The target is the quinol monooxygenase YgiN from Desulfobulbaceae.

Target sequence: MLLSLITIYPFPGDESKIIDVLDSMQGVVTTKADCQGCFLTVEAITGRSICYMERWRTREALDRHLRSPLYRQILEVIELSRGQPTFEFLEVKELGGLSLVEQARVLNPVTENSTKET

Starting nanobody, numbered sequentially along the chain: QVQLVETGGGLVQAGGSLRLSCATSGFTVSKAWSGWYRQAPGKERELVASILRRGSTDYADSVKGRFTISRDNAKNTISLEMNSLKPDDTAVYYCNILTLGEPFSDNWGQGTQVTVSS

Co-folded model of the target and the binder:
Amino acid sequence: MLLSLITIYPFPGDESKIIDVLDSMQGVVTTKADCQGCFLTVEAITGRSICYMERWRTREALDRHLRSPLYRQILEVIELSRGQPTFEFLEVKELGGLSLVEQARVLNPVTENSTKET
Amino acid sequence: QVQLVETGGGLVQAGGSLRLSCATSGFTVSKAWSGWYRQAPGKERELVASILRRGSTDYADSVKGRFTISRDNAKNTISLEMNSLKPDDTAVYYCNILTLGEPFSDNWGQGTQVTVSS
């Protein structure tokens, strides 16, 4: 699975405008067969950054999207950023959901049952 | 050529009403994010009211219940009805319209002065 992460730093007062436009665009992106989701987030404390994330099933699908007219429009919105936007593209392996947390958090019920068997 | 012209500013007594209008040419407002910003002397510009691309509206807490933003697609205008005006509403008001598609454009008017006397 491929993740595309873009972080934008809007001018004060521009957050709503940028979020609305990206939300409209992600509505189109999510209809593509190989898109596994899109997310918009805003930093909760300062509100000074917006993160736009896309999940893609294959590298080929991501590359097609990056070349698309829709992505050109996404880039145009990103240019409204006050600071230098960041782009990160990650190849990731899904490890699981809550069960991963539960497995990792198996408590040592009693120390004598662990390894002190002599 | 894209142009935005604000009208309807002026001097009004506290408790009074004004209606600002933003006439647009060169694009259609029905596919755009639209907003009214204001800037008082020595303060940062703030978003006062917006119409999202899908048509829902949002307001700053300071004006909620007193101001109404609307869009007239036939006249290609956006408007801000301001009621129960307070001296703290004194500012230059700017119309802003962000269009997507052909072409992408972040359009601003020159501003109209609103002065609310006590």

All structures and effects on binding described here come from computational prediction, not measurement.

Were the binder to take on p.Leu52Arg and p.Arg54Lys, the predicted result would be a large loss of binding. In the starting CDR2, Leu52 rests against target Asp20, while Arg54 makes no lasting contact. Arginine seems a natural partner for aspartate, but the variant has no reliable pose, so the contacts cannot explain the loss. The starting design remains the parent sequence.

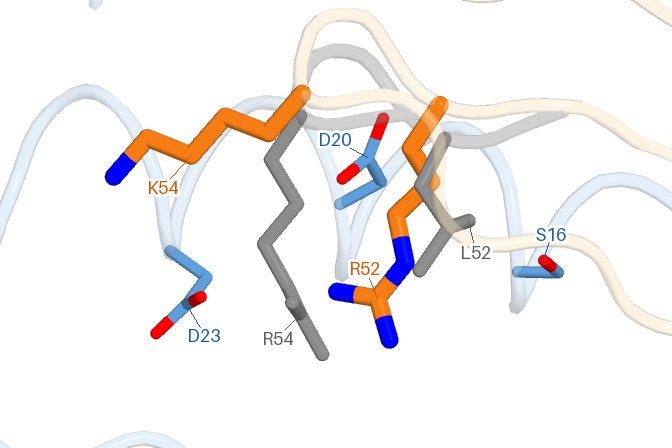
Binder p.Leu52Arg and p.Arg54Lys overlaid on the earlier pose, with old side chains gray, new ones orange and target Ser16, Asp20 and Asp23 blue. Throughout, dashed lines are the polar contacts of just the one model drawn; the discussion ignores those that don't recur across predictions.

With p.Leu52Phe, p.Gly101Ser and p.Phe104Leu in place, the binder is predicted to fall far short of the parent sequence. In CDR3, Gly101 grazes target Gln73, and Phe104 lies against target Glu76, Val77 and Leu80. Leucine may cover that helical surface less well than a ring, but with no dependable pose, the bulkier residue 52 or the loss of a flexible glycine could equally be responsible.

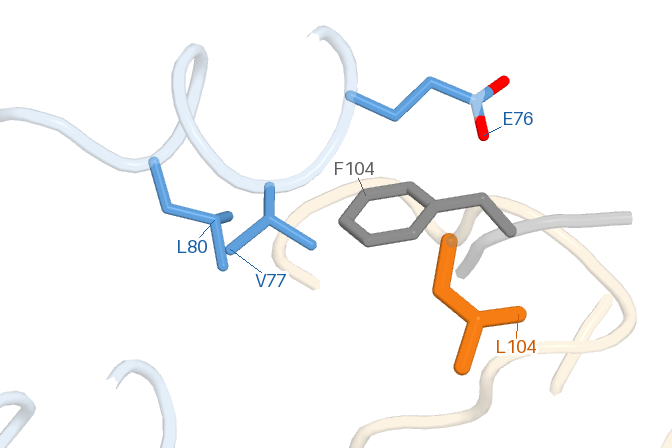
Binder p.Phe104Leu overlaid on the earlier pose, with target Glu76, Val77 and Leu80.

The model's forecast for p.Leu52Arg with p.Pro103Ser is severely impaired binding. Pro103, in CDR3, has no consistent target contact, though proline can shape a loop by restricting its backbone. The variant cannot be placed with confidence, leaving it unclear whether loop shape or the change beside target Asp20 matters.

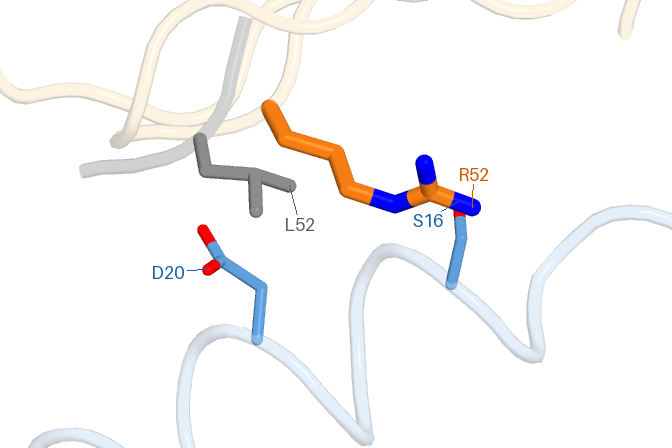
Binder p.Leu52Arg, with target Ser16 and Asp20.

The variant carrying p.Arg54Lys, p.Leu100Phe and p.Pro103Ser has increased predicted affinity relative to the parent sequence. In CDR3, Leu100 touches target Val21 and Met25, whereas Phe100 reaches Ser24, Met25, Val28 and Gln73. Lys54 and Ser103 only brush target Asp23 and Gln73, respectively. Binder Gly101 gains a backbone hydrogen bond to target Gln73, and Phe104 also settles against that residue, although Leu98 and Asp106 lose contact with target Leu80.

The broader ring plausibly fills this partly nonpolar patch better, but the trial does not isolate it. All three replacements enter the parent sequence.

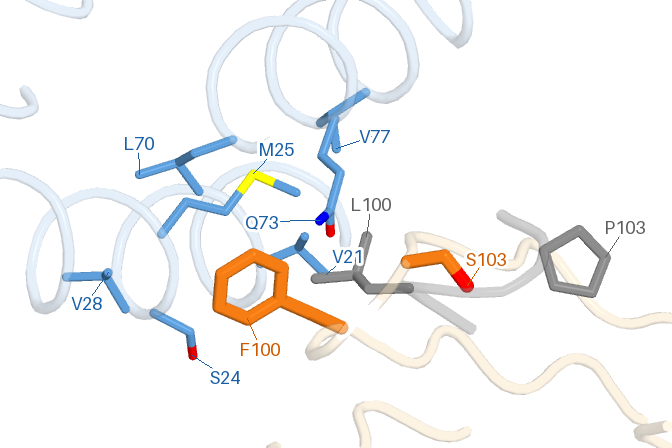
Binder p.Leu100Phe and p.Pro103Ser, with target residues including Val21, Ser24, Met25, Val28 and Gln73.

Predicted affinity for the variant with p.Asn96Thr and p.Phe104Tyr goes down sharply. Asn96, in CDR3, hydrogen-bonds to target Lys17, and Phe104 sits against target Gln73, Glu76 and Val77. Threonine may be too short to reach the lysine, and tyrosine's hydroxyl may be costly to bury. Both are inferences, since no trustworthy pose emerges.

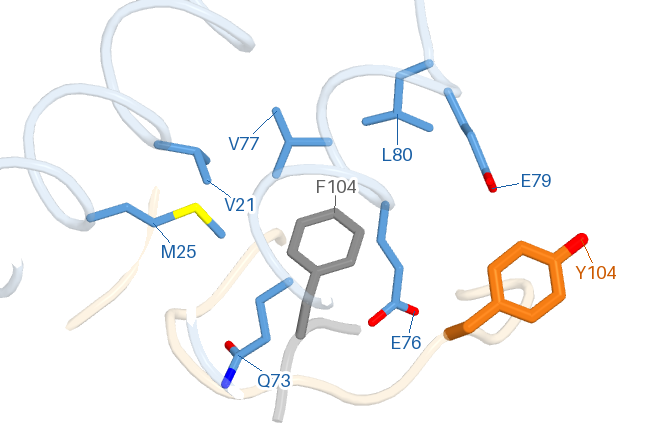
Binder p.Phe104Tyr overlaid on the earlier pose, with target residues including Gln73, Glu76, Val77 and Leu80.

Given p.Leu98Asn, p.Glu102Gly and p.Ser103Ile, modelled binding drops steeply. All three lie in CDR3, where Glu102 and Ser103 merely skim target Gln73, but Leu98 nestles against target Lys17 and Val21. A polar amide probably suits the valine and the lysine's hydrocarbon stem poorly, and the other replacements could reshape the loop. The variant's placement is too uncertain to tell.

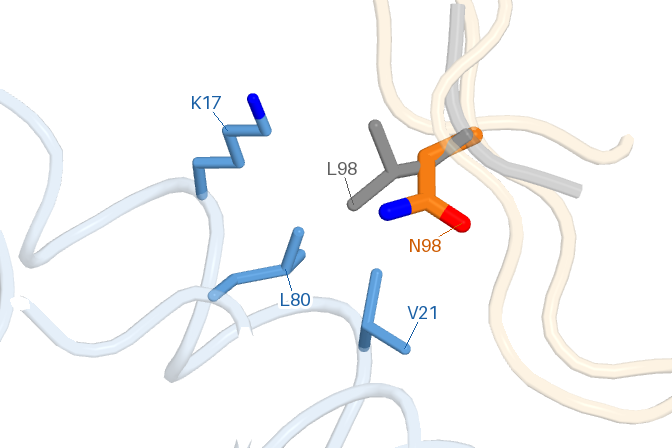
Binder p.Leu98Asn overlaid on the earlier pose, with target Lys17, Val21 and Leu80.

Were the binder to adopt p.Leu52Gly, p.Lys54Arg and p.Phe100Leu, a major loss of binding would be expected. Gly52, lacking a side chain, hardly reaches target Asp20, and Arg54 brushes target Asp23 just as lysine does. Leu100 retreats to target Val21 and Met25, giving up Ser24, Val28 and Gln73. Reduced packing at both 52 and 100 is a reasonable explanation, and the parent sequence stands.

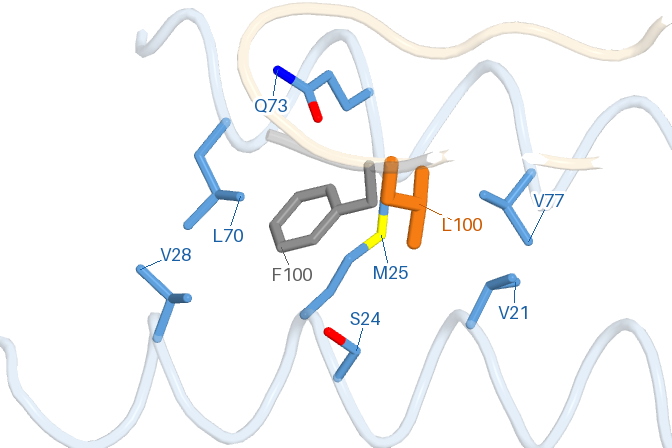
Binder p.Phe100Leu, with target residues including Val21, Ser24, Met25, Val28 and Gln73.

With p.Leu52Arg and p.Ser56Gly in place, the binder is predicted to outperform the parent sequence. Arg52 retains leucine's contact with target Asp20 and adds a salt bridge to it. Residue 56, also in CDR2, has no stable contact either way. In CDR1, Trp33 gains a hydrogen bond to target Asp20 and packing against Val21, while framework Arg45 pairs with target Asp14. Binder Arg53 loses its backbone hydrogen bond to target Asp20.

Both replacements are carried forward. Since p.Leu52Arg also appears in two earlier unfavorable variants, its value seems to depend on context, perhaps on Phe100 or a more flexible Gly56.

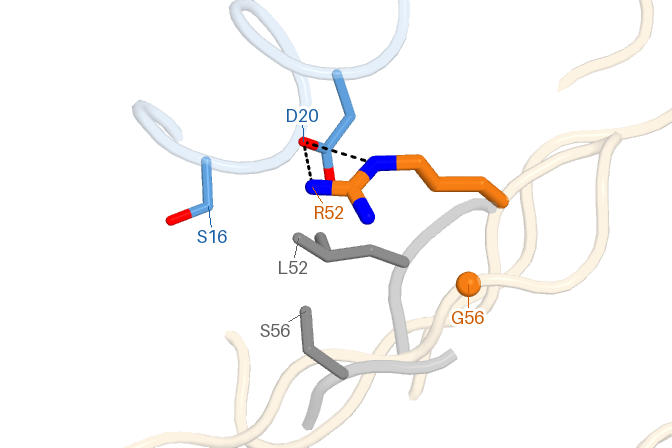
Binder p.Leu52Arg and p.Ser56Gly, with target Ser16 and Asp20.

For p.Leu98Glu with p.Asp106Asn, the model predicts greatly impaired binding. In the parent sequence, Leu98 lies against target Lys17 and Val21, while Asp106 of CDR3 forms a salt bridge with that lysine and touches target Leu80. The variant neutralizes the aspartate and puts a charge in place of a hydrophobic side chain. It yields no credible pose, suggesting that glutamate cannot simply take over the pairing.

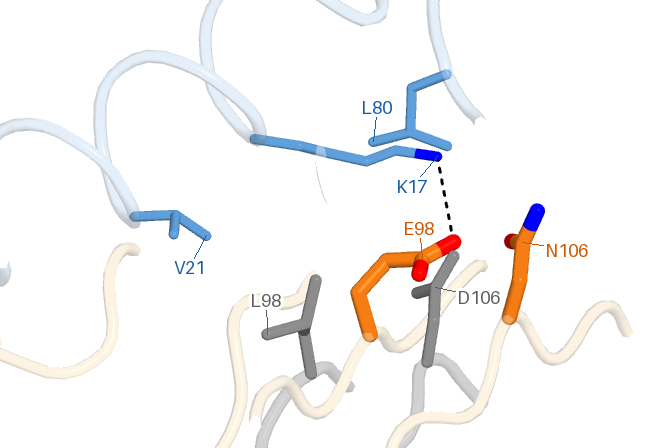
Binder p.Leu98Glu and p.Asp106Asn, with target Lys17, Val21 and Leu80.

The variant with p.Trp33Phe, p.Asn96Leu and p.Phe100Ser shows much lower computed affinity than the parent sequence. Trp33 covers target Lys17, Asp20 and Val21 and hydrogen-bonds to the aspartate, which phenylalanine's ring cannot do. Leucine likewise cannot reproduce the bond from Asn96 to target Lys17, and serine offers little of Phe100's surface against target Val21, Ser24 and Met25. Any of these could explain why the pose is unresolved.

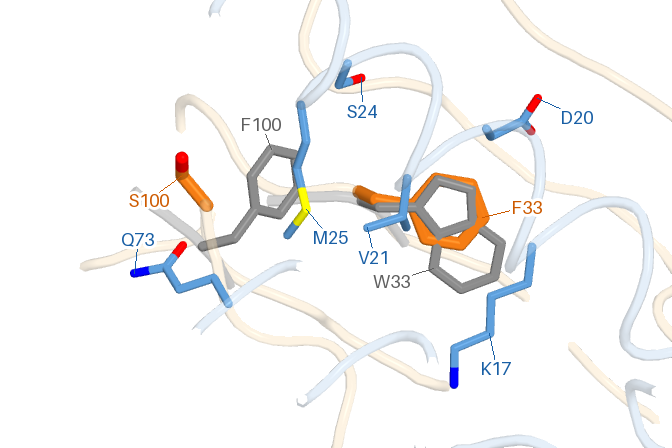
Binder p.Trp33Phe and p.Phe100Ser overlaid on the earlier pose, with target residues including Lys17, Asp20, Val21 and Met25.

Predicted affinity for the variant with p.Asn96Asp and p.Phe100Val falls a long way. Aspartate could in principle turn Asn96's hydrogen bond with target Lys17 into a salt bridge, but binder Asp106 already supplies a negative charge there. Valine stays hydrophobic yet is probably too small to span target Val21, Ser24 and Met25. Without a reliable pose, neither explanation can be singled out.

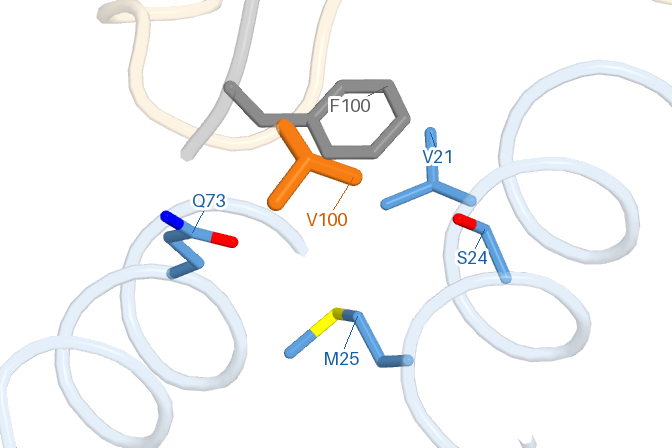
Binder p.Phe100Val, with target Val21, Ser24, Met25 and Gln73.

Given p.Gly56Ser and p.Phe100Leu, expected binding drops heavily. Both restore starting residues while Arg52 stays, and the model no longer settles on a pose. Gly56 makes no regular contact, whereas Phe100 lies on target Val21, Ser24 and Met25. The result supports the idea that Arg52 needs one or both of them to be useful.

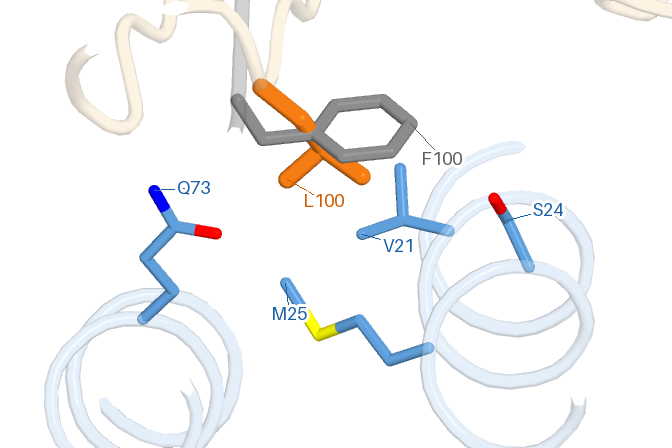
Binder p.Phe100Leu, with target Val21, Ser24, Met25 and Gln73.

Were the binder to take on p.Arg52Lys, p.Phe100Tyr and p.Gly101Ala, the prediction would be a substantial loss of binding. Lys52 still touches target Asp20 but forms no salt bridge, and Ala101 lacks glycine's backbone hydrogen bond to target Gln73. Binder Trp33 loses its bond to target Asp20 and its contact with Val21.

There are gains too. Tyr100 keeps the ring's packing and hydrogen-bonds to target Ser24 and, through its backbone, Gln73. Binder Arg53 regains its backbone bond to target Asp20, and binder Asp58 no longer crowds that like charge. These apparently fail to compensate, so new hydrogen bonds alone are a poor guide.

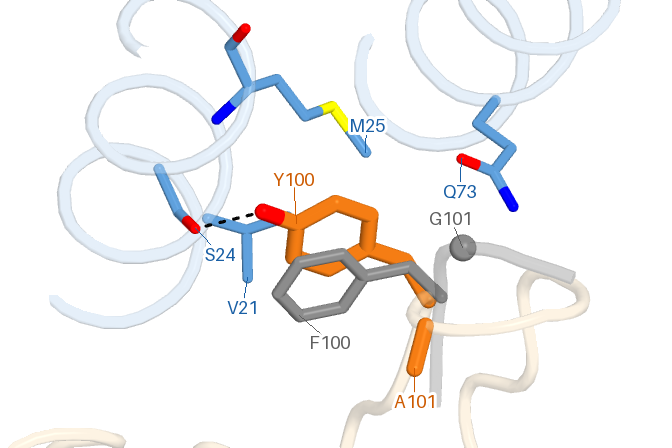
Binder p.Phe100Tyr and p.Gly101Ala, with target Val21, Ser24, Met25 and Gln73.

With p.Ser50Ala and p.Thr99Ile in place, the binder surpasses the parent sequence in predicted binding. In CDR2, Ser50 grazes target Asp20 and Ala50 grazes target Ser16, while residue 99 in CDR3 has no persistent contact in either form. The pose, however, shifts. Binder Trp33 now hydrogen-bonds to target Ser16, framework Tyr37 bonds to target Lys17, and framework Glu44 forms a salt bridge with Arg82 in a target loop. Trp33 gives up its bond to target Asp20 and its contact with Val21, and Arg52 loses its salt bridge.

The two more hydrophobic residues presumably act indirectly, by changing how the binder sits. Both join the parent sequence.

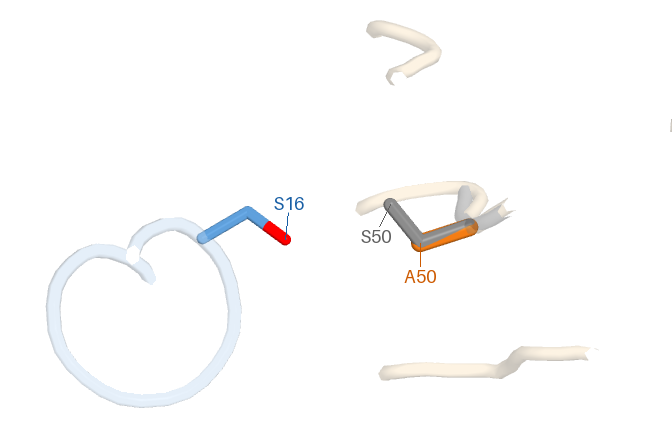
Binder p.Ser50Ala beside target Ser16, with the old binder overlaid on the new pose.

The model's output for p.Phe100Ser with p.Phe104Trp points to badly impaired binding. In the shifted parent sequence, Phe100 covers target Asp20, Val21 and Ser24, and Phe104 covers target Gln73, Glu76, Val77 and Leu80. Serine would probably leave a gap on one helix, and tryptophan may crowd the other, although no convincing pose is available to check.

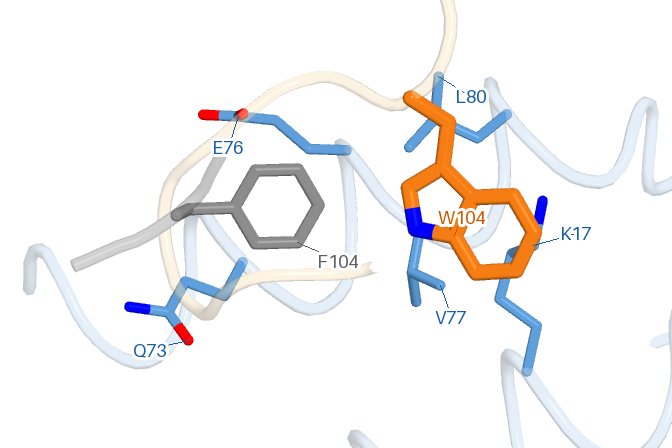
Binder p.Phe104Trp overlaid on the earlier pose, with target Lys17, Gln73, Glu76, Val77 and Leu80.

The variant carrying p.Ser103Gly and p.Phe104Val has greatly decreased predicted affinity relative to the parent sequence. Like serine, Gly103 makes only glancing contact. Val104 still meets target Gln73, Glu76 and Val77 and adds a backbone hydrogen bond to Glu76, but it no longer reaches Leu80. Binder Leu98 picks up target Val21 and Leu80, while Tyr37 trades its bond to target Lys17 for one to the Gly13 backbone, and Lys54 loses a salt bridge with target Asp23. A smaller residue 104 and a looser loop may thus disturb distant contacts.

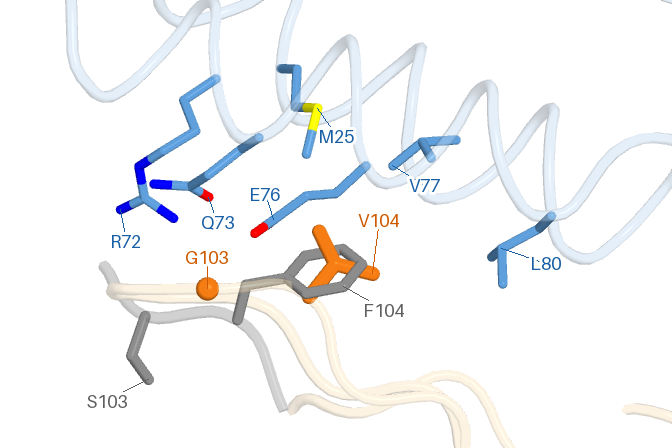
Binder p.Phe104Val and p.Ser103Gly, with target residues including Gln73, Glu76, Val77 and Leu80.

Predicted affinity for the variant with p.Lys54Asn, p.Asp58Phe and p.Phe104Tyr declines sharply. In CDR2, asparagine cannot preserve Lys54's salt bridge with target Asp23, nor can phenylalanine's ring preserve Asp58's hydrogen bond to target Ser16. Tyr104 again brings a hydroxyl toward the surface around target Val77 and Leu80. The pose is indeterminate, and the effects cannot be separated.

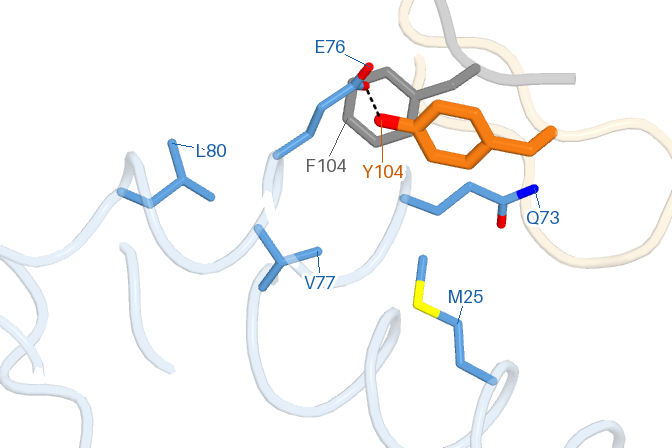
Binder p.Phe104Tyr, with target Met25, Gln73, Glu76, Val77 and Leu80.

The best design overall carries p.Ser50Ala, p.Leu52Arg, p.Arg54Lys, p.Ser56Gly, p.Thr99Ile, p.Leu100Phe and p.Pro103Ser. It is predicted to bind far better than the starting nanobody, with a confidently modelled interface.

Final sequence: QVQLVETGGGLVQAGGSLRLSCATSGFTVSKAWSGWYRQAPGKERELVAAIRRKGGTDYADSVKGRFTISRDNAKNTISLEMNSLKPDDTAVYYCNILIFGESFSDNWGQGTQVTVSS

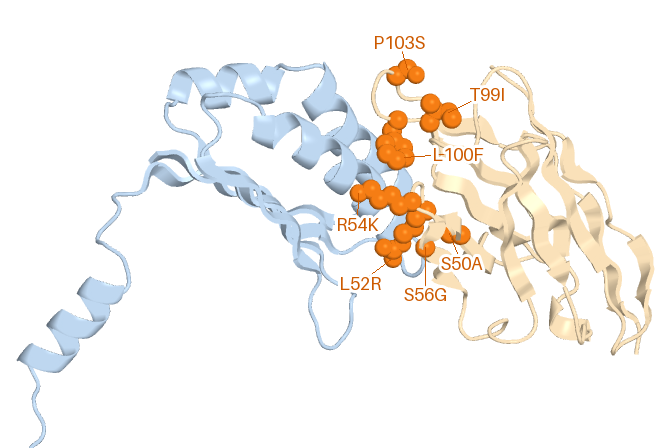
The whole final complex, with the target pale blue, the binder pale orange and side chains that differ from the start as orange spheres.

Against this target, the predictions favor phenylalanine at binder positions 100 and 104, one covering target Asp20, Val21 and Ser24, the other Gln73, Glu76, Val77 and Leu80. Between them, binder Gly101 offers a backbone hydrogen bond to target Gln73. Target Lys17 is best met by nonpolar packing from Trp33 and Leu98 and hydrogen bonds from Tyr37 and Asn96.

Around this core, the predictions favor basic CDR2 residues near the target's acids, with Arg52 against Asp20 and Lys54 paired with Asp23. Binder Trp33 and Asp58 supply hydrogen bonds to target Ser16, and Glu44 pairs with target Arg82. Ala50, Gly56, Ile99 and Ser103 accompany the gains with little direct contact.

The changes to avoid are shrinking either phenylalanine, adding a hydroxyl to either, enlarging residue 104, making residue 98 polar and replacing Asn96. Each of these occurs only alongside other replacements, so the advice reflects recurring patterns in the predictions rather than isolated effects.